Editing a helical minibinder against a MazZ domain

Target: MDLKQHLLRQMAFSRATFGTGSRTNGVVDHIRKELEEVQESHGCPSEWVDVVILGLDGLTRSLSFVIEDQDEVADEACRMIVDKQSRNERRDWPDWRTADPDKAIEHDRSAE

Starting binder: DEEEEYRERYEAFMRIYRRLKARIQSGEMSPEEAEEAAEIFVNYVYSYVEEIEEFEDPYSAAFRLFRYLLRLIAEEMEEVLFRRQ

Structure prediction before any mutation:
């Protein structure tokens, strides 16, 4: 199953189970709790999967407010994810070996 | 072709804008839903512009026009709302 087909299935399930709104605050609240589980489990893959599912739910709910066609919502979500990854690959990142491993690594904007 | 990519992306944003505006103006969305949808759209457009600016030639006439047109769409969506923040 590709990502688009997964999103279509997830969108149908999530709306039927948790309602149709953006649920931004509720999704964020759930992500925050799940991030605690990731840390407490020392990065258990199962806990990471819960964060991923929640992030995808938030994304497609937001897009559904601006795009009516659910197939188009899933298409746009996939495009956004791939495009963001491609842009990150082109950014200047500091050498991770010199960064604090417990902090977010930010890209270098000085070469812009 | 860079200009063709800009045109395609602009047309996609414009299509989303036109459909959303029509839904808001038809009254099929509550005022609360309309405000939230417009805010999500505006933030999406502005965030997209901010992200691509790092990779585009700031002196490109094509890019500057594309950026201007995207910002104009966001401003037009903001005007659709009864109230602004």
């Amino acid at each position: 199953m590709d990502l688009k087909q997964h999103l279509l299935r997830q969108m149908a399930f999530s709306r039927a189970t948790f309602g149709t709104g953006s649920r931004t605050n509720g999704v964020v609240d759930h992500i925050r709790k799940e991030l605690e589980e990731v840390q407490e489990s020392h990065g258990c893959p199962s806990e990471w999967v819960d964060v991923v599912i929640l992030g995808l739910d938030g994304l497609t709910r937001s897009l559904s407010f601006v795009i009516e066609d659910q197939d188009e919502v899933a298409d746009e979500a996939c495009r956004m994810i791939v495009d963001k990854q491609s842009r990150n690959e082109r950014r200047d990142w500091p050498d991770w070996r010199t960064a604090d491993p417990d902090k977010a690594i930010e890209h270098d904007r000085s070469a812009e | 072709d860079e200009e063709e990519e800009y045109r395609e992306r602009y047309e996609a944003f414009m299509r989303i804008y036109r459909r959303l505006k029509a839904r808001i103006q038809s009254g099929e969305m509550s005022p609360e839903e309309a405000e939230e949808a417009a805010e999500i759209f505006v933030n999406y457009v502005y965030s997209y512009v901010e992200e691509i600016e790092e990779f585009e030639d700031p002196y490109s006439a094509a890019f500057r026009l594309f950026r201007y047109l995207l910002r104009l769409i966001a401003e037009e969506m903001e005007e659709v709302l009864f109230r602004r923040q």

The target is a dATP/dGTP diphosphohydrolase MazZ domain-containing protein from Alphaproteobacteria. The site runs from a hydrophobic patch (Leu63, Phe65, Val66, Ile67), past acidic Glu68, Glu72 and Glu76, to a largely basic region (Arg79, Lys84, Arg87, Arg90, Arg91, Arg109). The 85-residue binder faces it with its first two helices.

All structures and binding changes here are computed by a model, not measured. Each variant is built on and compared with the template, the best design so far. Edits always name binder residues.

Variant 1 carries p.Arg23Leu and p.Glu51Gln. Arg23 hydrogen-bonds to the backbone of target Phe65 and rests against Glu68; Glu51 forms salt bridges with target Lys84 and Arg87. Does the variant at least equal the template's predicted binding?

Prediction: No, it falls short. The model cannot place it reliably. Both edits remove a charge, and the polar links probably go without adequate replacement.

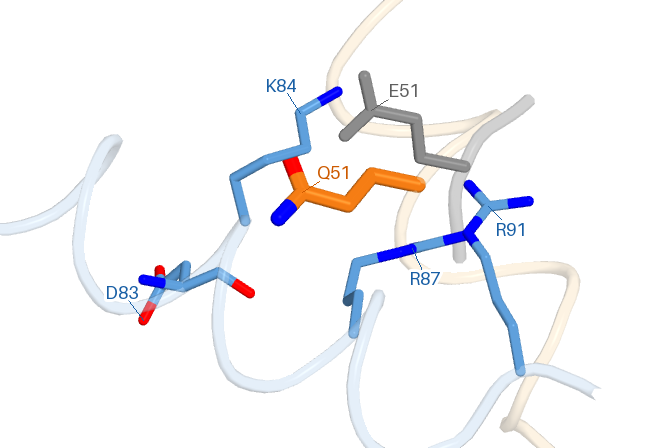
The p.Glu51Gln site near target Lys84, Arg87 and Arg91, with the old side chain gray, the new one orange and target residues blue. Throughout, dashed lines are the polar contacts of just the one model drawn; the description keeps to bonds found in a majority of the models.

Variant 2 combines p.Arg9Ser, p.Glu33Leu and p.Phe41Ala. Arg9 pairs with target Glu76 and lies against Arg79, while Glu33 and Phe41 graze target Phe65 and Val66, respectively. Will the modelled binder engage more strongly?

Prediction: No, less strongly. No dependable pose emerges. Serine may be too short to replace Arg9, and losing the Phe41 ring may leave a cavity.

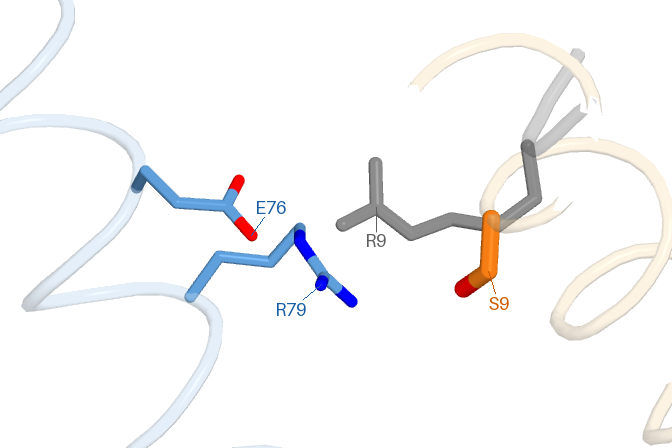
The p.Arg9Ser site with target Glu76 and Arg79.

Variant 3 brings p.Arg23Glu, p.Glu36Met, p.Tyr44Arg and p.Tyr48His. Arg23 meets target Phe65 and Glu68, and Glu36 meets target Ser22 and Phe65. Tyr44 hydrogen-bonds to target Glu76 and Arg79 and touches Met80; Tyr48 brushes target Arg87. True or false: these edits weaken predicted binding.

Prediction: True, it becomes much weaker. The binder's placement is uncertain. Plausible liabilities are an acid near target Glu68 and a charge at the edge of the hydrophobic patch.

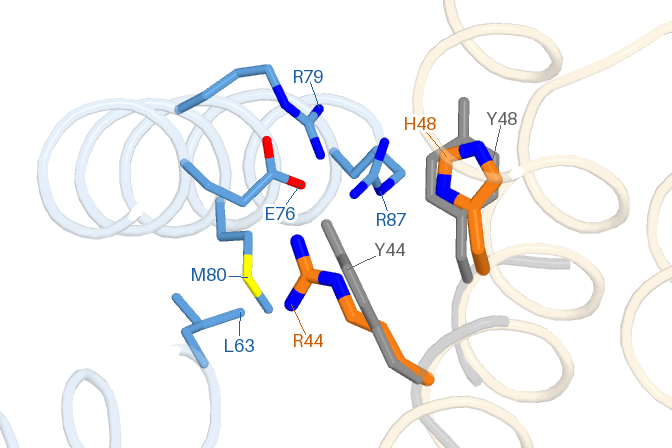
The p.Tyr44Arg and p.Tyr48His edits, laid onto the template's pose, with target Leu63, Glu76, Arg79, Met80 and Arg87.

Variant 4 has p.Ile16Leu, p.Arg23His, p.Ala37Phe and p.Ile52Val. On the target, Ile16 covers Val66 and Ile67, Arg23 reaches Phe65 and Glu68, Ala37 sits against Phe65, and Ile52 skims Arg87. In which direction do the edits push computed binding?

Prediction: Sharply downward. The model finds no convincing arrangement. A ring at position 37 probably crowds target Phe65, and histidine lacks arginine's reach.

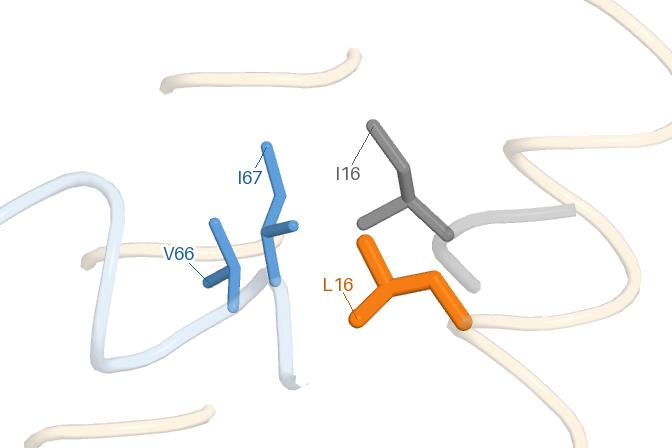
The p.Ile16Leu site with target Val66 and Ile67.

Variant 5 pairs p.Ala12Thr with p.Phe55Leu. Ala12, in helix 1, has no lasting target contact; Phe55, at the end of helix 2, lies against target Arg87, Arg90 and Arg91. How would you characterise the impact on the modelled bound state?

Prediction: It is stabilised, and this variant becomes the template. Leu55 keeps all three arginines, and Thr12 grazes target Glu76. Binder Tyr48 now settles against target Arg87, and binder Glu56 pairs with target Arg90. Leucine may fit the arginines' hydrocarbon stems more compactly, letting its neighbours approach, though Thr12 could contribute.

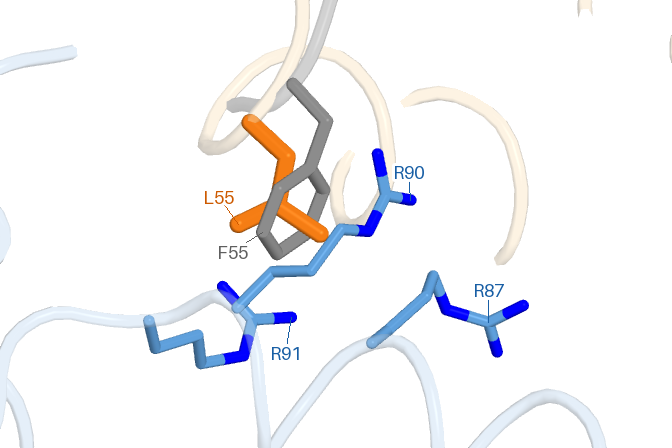
The p.Phe55Leu site with target Arg87, Arg90 and Arg91.

Variant 6 introduces p.Leu20Phe, p.Ile52Pro and p.Glu56Lys. Leu20 rests on target Val66, Ile52 brushes target Arg87, and loop residue Glu56 pairs with target Arg90. Does it meet the bar of the template's predicted binding?

Prediction: No, it falls short. Phe20 only grazes target Phe65 and Val66, Pro52 loses contact, and Lys56 cannot keep the salt bridge. Despite gains elsewhere, the binder's Tyr48 leaves target Arg87 and its Glu54 loses target Arg109. Proline may distort helix 2, while lysine brings positive charge to an already basic region.

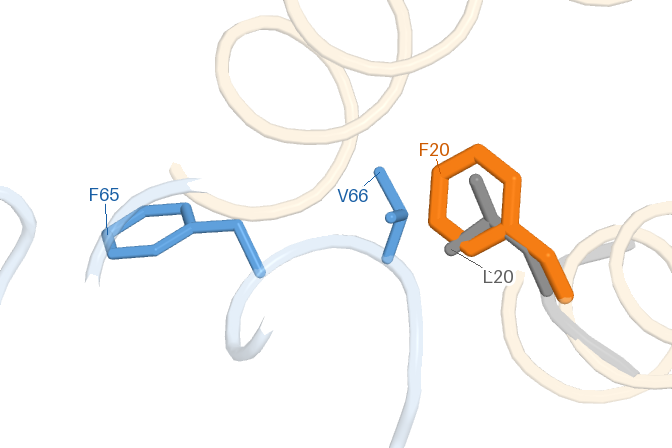
The p.Leu20Phe site with target Phe65 and Val66.

Variant 7 changes helix 2 with p.Glu33Asp, p.Glu36Ile and p.Tyr44Met. Glu33 has no steady partner, Glu36 hydrogen-bonds to target Ser22 and touches Phe65, and Tyr44 meets target Glu76 and Met80. Is the binder expected to engage more strongly?

Prediction: Yes, more strongly, so it becomes the template. Asp33 and Ile36 both lie against target Phe65, and Met44 reaches target Leu63, though binder Phe41 loses its hold on target Val66. Better coverage of the hydrophobic patch seems to outweigh the lost hydrogen bonds.

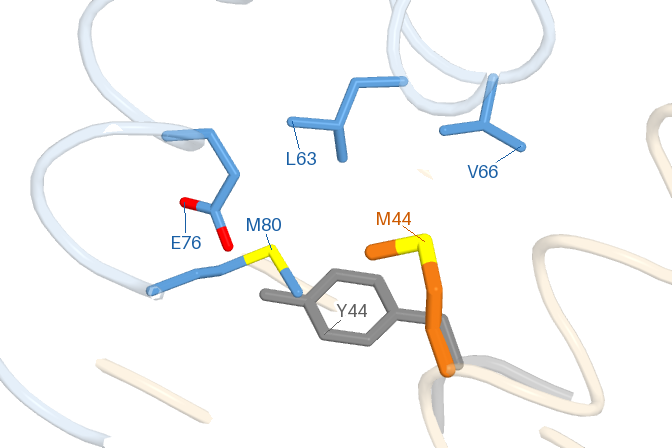
The p.Tyr44Met site with target Leu63, Val66, Glu76 and Met80.

Variant 8 makes p.Asp33Met, p.Met44Val and p.Glu54His. Asp33 touches target Phe65, Met44 touches target Leu63, and Glu54 bridges target Arg91 and Arg109. True or false: the result is a weaker binder in the model.

Prediction: True, much weaker. Met33 keeps target Phe65, but Val44 exchanges target Leu63 for Met80, and His54 merely brushes target Glu112. The lost salt bridges and valine's short reach are the likely costs.

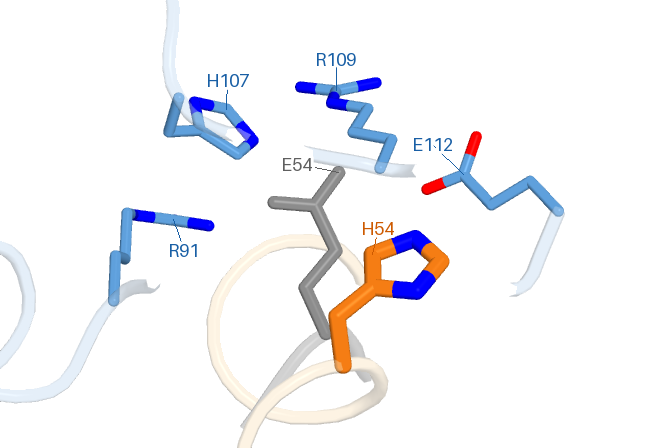
The p.Glu54His site with target Arg91, His107, Arg109 and Glu112.

Variant 9 carries p.Glu2Tyr, p.Ile16Leu and p.Ala37Gly. Glu2 has no regular partner, Ile16 covers target Val66 and Ile67, and Ala37 abuts target Phe65. Which way does predicted binding move?

Prediction: Upward, and the edits pass into the template. Tyr2 lies against target Arg90, Leu16 keeps both partners, and Gly37 lightly meets target Phe65 and Val66. Binder Phe41 regains target Val66. Tyrosine suits an arginine's flat charged group, and glycine may let helix 2 sit closer. Leu16 is evidently tolerated here, which points to the other edits in variant 4.

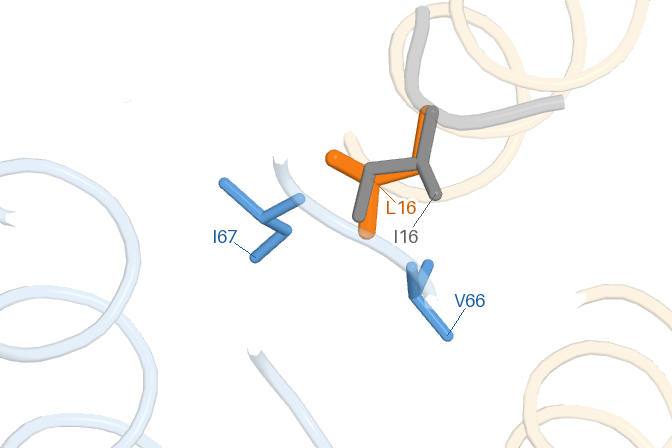
The p.Ile16Leu site in variant 9, with target Val66 and Ile67.

Variant 10 combines p.Arg9Phe, p.Arg19Pro, p.Ile36Thr and p.Gly37Asp. Arg9 and Arg19 pair with target Glu76 and Glu72, respectively; Ile36 and Gly37 face target Phe65. What happens to the computed bound state?

Prediction: It is greatly destabilised. No trustworthy pose is found. Proline probably disrupts helix 1, aspartate puts a charge against the hydrophobic patch, and phenylalanine offers no polar substitute for Arg9.

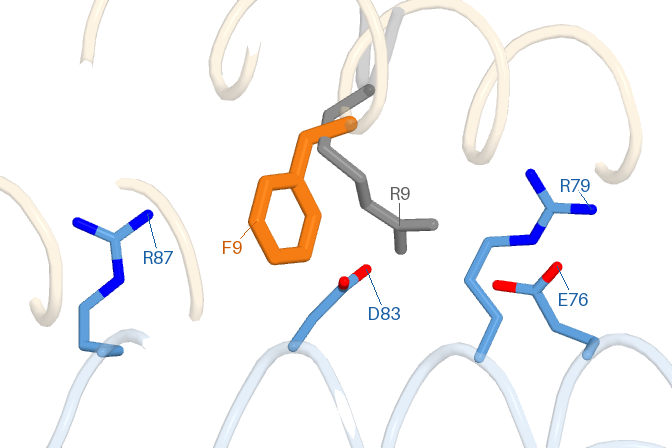
The p.Arg9Phe site with target Glu76, Arg79, Asp83 and Arg87.

Variant 11 pairs p.Ile40Val with p.Asn43Gln. Ile40 contacts target Ser62, Phe65 and Val66, while Asn43 has no steady partner. Is its predicted binding at least as good as the template's?

Prediction: Yes, it roughly matches, and the template stays. Val40 keeps target Ser62 and Val66, and Gln43 remains unengaged. The pose shifts: binder Tyr2 and Glu5 lose target Arg90, and binder Arg15 replaces Arg19 as the partner of target Glu72. Gains and losses apparently balance.

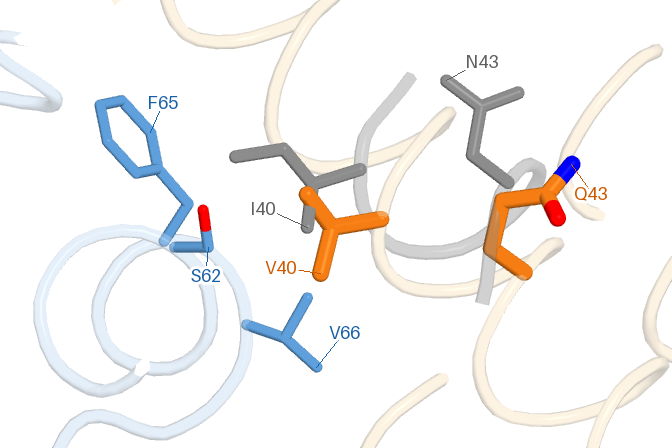
The p.Ile40Val and p.Asn43Gln sites with target Ser62, Phe65 and Val66.

Variant 12 has p.Arg19Met, p.Leu20Phe, p.Arg23Lys and p.Glu56Asp. On the target, Arg19 pairs with Glu72, Leu20 skims Phe65 and Val66, Arg23 meets Glu68 and the Val66 backbone, and Glu56 grazes Arg90. Will modelled engagement strengthen?

Prediction: No, it weakens. Phe20 rests on target Val66, but Met19 and Lys23 keep only glancing contacts, and Asp56 has none. Binder Arg15 picks up target Glu72, so the lost backbone hydrogen bond may matter more: charge alone seems insufficient at position 23.

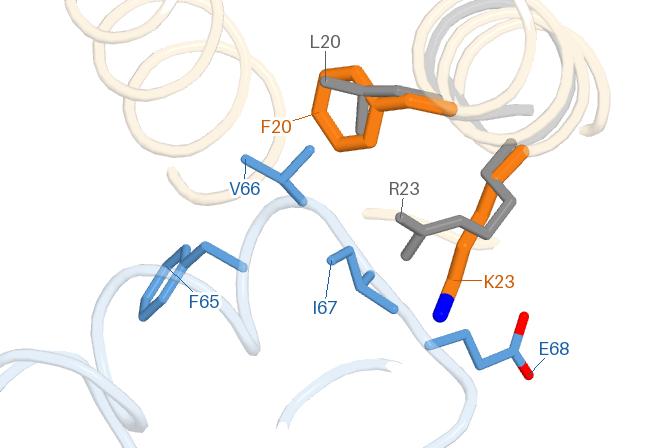
The p.Arg23Lys and p.Leu20Phe sites with target Phe65, Val66, Ile67 and Glu68.

Variant 13 makes p.Glu76Asp and p.Arg83Ala in the binder's helix 3, where neither residue has a lasting target contact. True or false: predicted binding weakens.

Prediction: False; it barely shifts, and the template stays. Neither replacement engages the target, which probably explains the indifference.

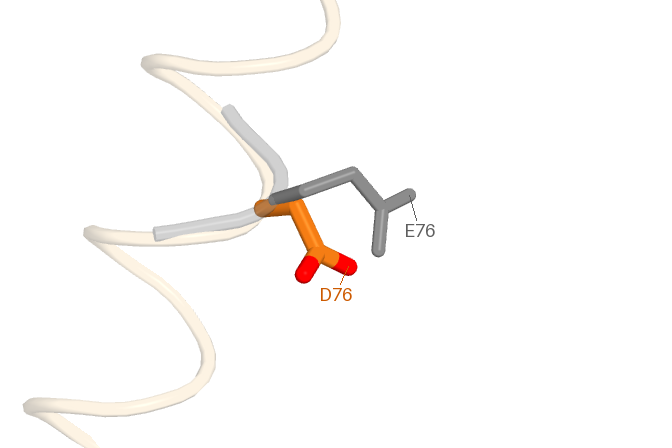
The binder's p.Glu76Asp site, with no target residue near enough to draw.

Variant 14 brings p.Met44Tyr and p.Glu56Met. Met44 touches target Leu63, and Glu56 grazes target Arg90. In which direction is binding expected to go?

Prediction: Downward. Tyr44 regains target Glu76 and Met80 but gives up Leu63, while Met56 brushes target Glu112. Together with variant 7, this suggests that reaching Leu63 is worth more than tyrosine's hydrogen bond, although the lost acid could share the blame.

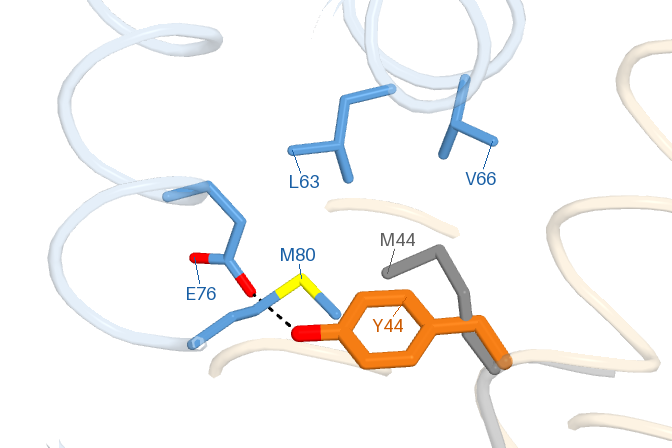
The p.Met44Tyr site with target Leu63, Val66, Glu76 and Met80.

Variant 15 introduces p.Arg9Tyr, p.Arg19Lys and p.Glu28Ala. Arg9 pairs with target Glu76 but sits near like-charged Arg79. Arg19 pairs with target Glu72, and loop residue Glu28 lies near like-charged target Glu68. How does the modelled bound state respond?

Prediction: Its stability is essentially unaltered, so the template stays. Tyr9 hydrogen-bonds to target Arg79, Asp83 and Arg87, and Ala28 is out of contact. Lys19 only grazes target Glu72, which binder Arg15 takes up. Tyrosine's hydroxyl, absent from phenylalanine, may compensate for the lost salt bridge.

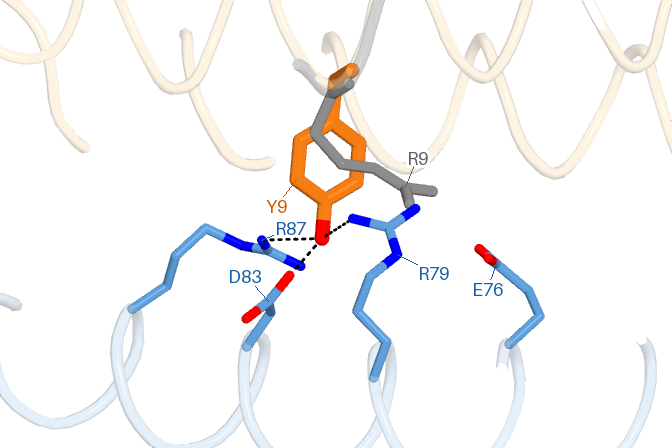
The p.Arg9Tyr site with target Glu76, Arg79, Asp83 and Arg87.

Variant 16 carries p.Met29Ala, p.Phe41Ala and p.Tyr48Leu. Met29 skims target Phe65, Phe41 rests on target Val66, and Tyr48 lies along target Arg87. Does it reach the template's level of computed binding?

Prediction: No, it falls far short. The model cannot settle on a pose. All three side chains shrink, probably costing interface packing and perhaps support for the binder's fold.

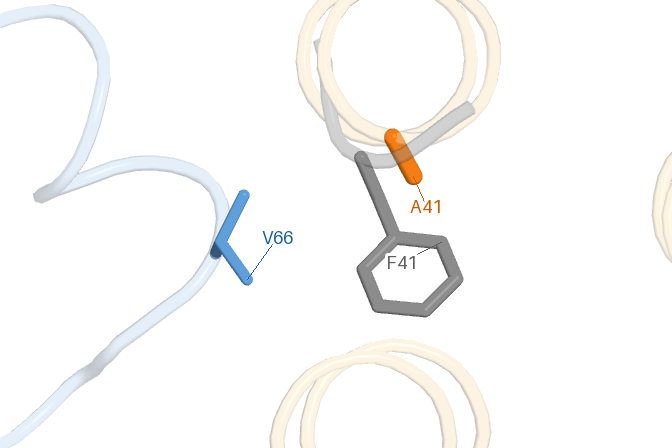
The p.Phe41Ala site with target Val66.

Variant 17 combines p.Arg19Lys, p.Ile40Val, p.Glu51Asp and p.Ser60Asp. Arg19 pairs with target Glu72, Ile40 meets target Ser62, Phe65 and Val66, and Glu51 bridges target Lys84 and Arg87. Ser60 has no steady partner. Will predicted engagement be stronger?

Prediction: Yes, stronger, and this becomes the template. Asp51 keeps both salt bridges and adds target Arg91, through a salt bridge and a backbone hydrogen bond. Lys19 holds target Glu72, Val40 lets go of target Phe65, and Asp60 stays unengaged. Binder Glu5 gains target Arg87. Since Lys19 and Val40 each appeared in a tie, the shorter acid's fit in the basic cluster is the likeliest cause, though it is never tested alone.

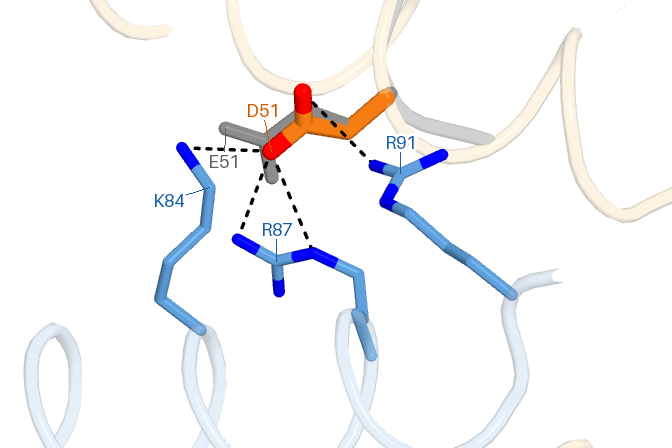
The p.Glu51Asp site with target Lys84, Arg87 and Arg91.

Variant 18 has p.Asp51Arg, p.Leu55His and p.Glu56Asp. On the target, Asp51 holds Lys84, Arg87 and Arg91, Leu55 lies against Arg87, Arg90 and Arg91, and Glu56 pairs with Arg90. True or false: the modelled binder becomes weaker.

Prediction: False; its binding barely changes, and the template stays. The pose shifts, and Arg51 pairs with target Asp83. His55 and Asp56 disengage, as does binder Tyr2, while binder Met44 gains target Val66. Repositioning may offset the charge reversal, but the contacts do not fully explain the tie.

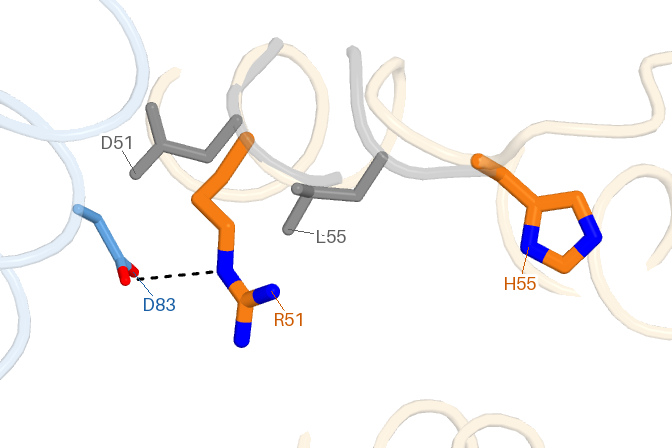
The p.Asp51Arg and p.Leu55His sites with target Asp83, the old binder laid onto the new pose.

Variant 19 makes p.Glu8Asp, p.Leu20Ile and p.Leu55Phe. Glu8 pairs with target Arg79 near Asp83, Leu20 rests on target Val66, and Leu55 meets target Arg87, Arg90 and Arg91. Which way do these edits push predicted binding?

Prediction: Downward, so the template stays. Asp8 keeps its salt bridge and Phe55 its three arginines, but Ile20 only skims the hydrophobic patch. Binder Asp51 loses its backbone hydrogen bond to target Arg91, and binder Glu56 loses target Arg90. This mirrors variant 5, suggesting that the ring hinders its neighbours, though the looser contact at position 20 may also count.

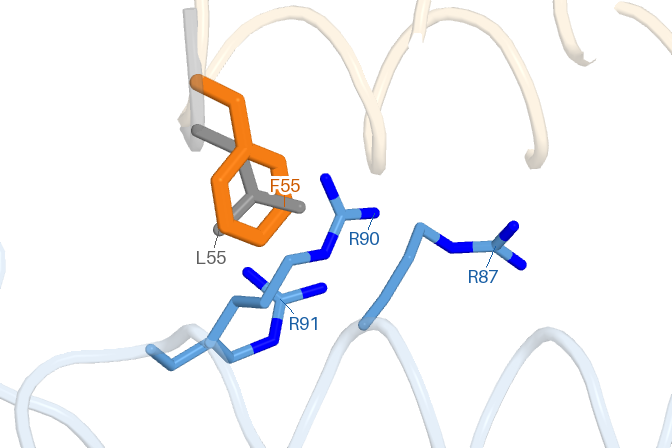
The p.Leu55Phe site with target Arg87, Arg90 and Arg91.

The best design overall is variant 17, which inherits the edits of variants 5, 7 and 9. Its modelled interface is confident, and its predicted binding is far better than the starting binder's.

Final binder: DYEEEYRERYETFMRLYRKLKARIQSGEMSPEDAEIGAEVFVNMVYSYVEDIEELEDPYDAAFRLFRYLLRLIAEEMEEVLFRRQ

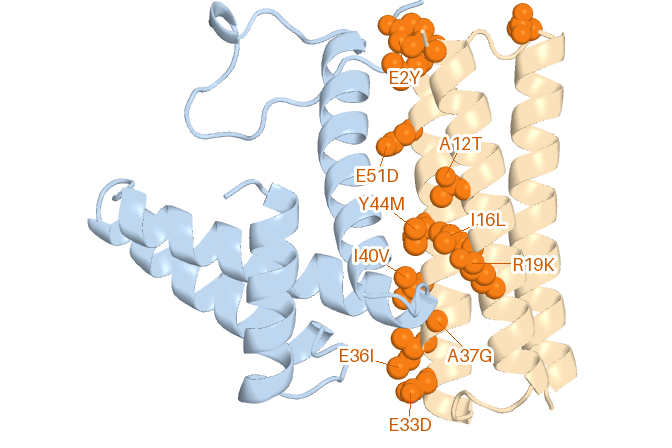
The final complex, with the target pale blue, the binder pale orange and side chains that differ from the start as orange spheres.

What does this target want? Because the edits come in groups, each preference is an inference. Over the target's hydrophobic patch, the predictions favor close nonpolar packing from binder Leu16, Leu20, Ile36, valine or isoleucine at 40, Phe41 and a long, flexible Met44, with glycine or alanine at 37. Beside the patch they favor binder Arg23 for its backbone hydrogen bond, and a basic residue at 15 or 19 for target Glu72. Binder position 9 accepts arginine or tyrosine, both long and polar.

At the target's basic region, the predictions favor binder acids at 51, 54 and 56, with Leu55, Tyr48 and Tyr2 lying against the arginines. Aspartate looks preferable at 51, although a shifted pose tolerates arginine there. They disfavor proline in the contact helices, bulk or charge at 37, replacing Leu20 or Arg23, shrinking Phe41 or Met44, phenylalanine at 55, and removing an acid from the basic region without giving its replacement a partner.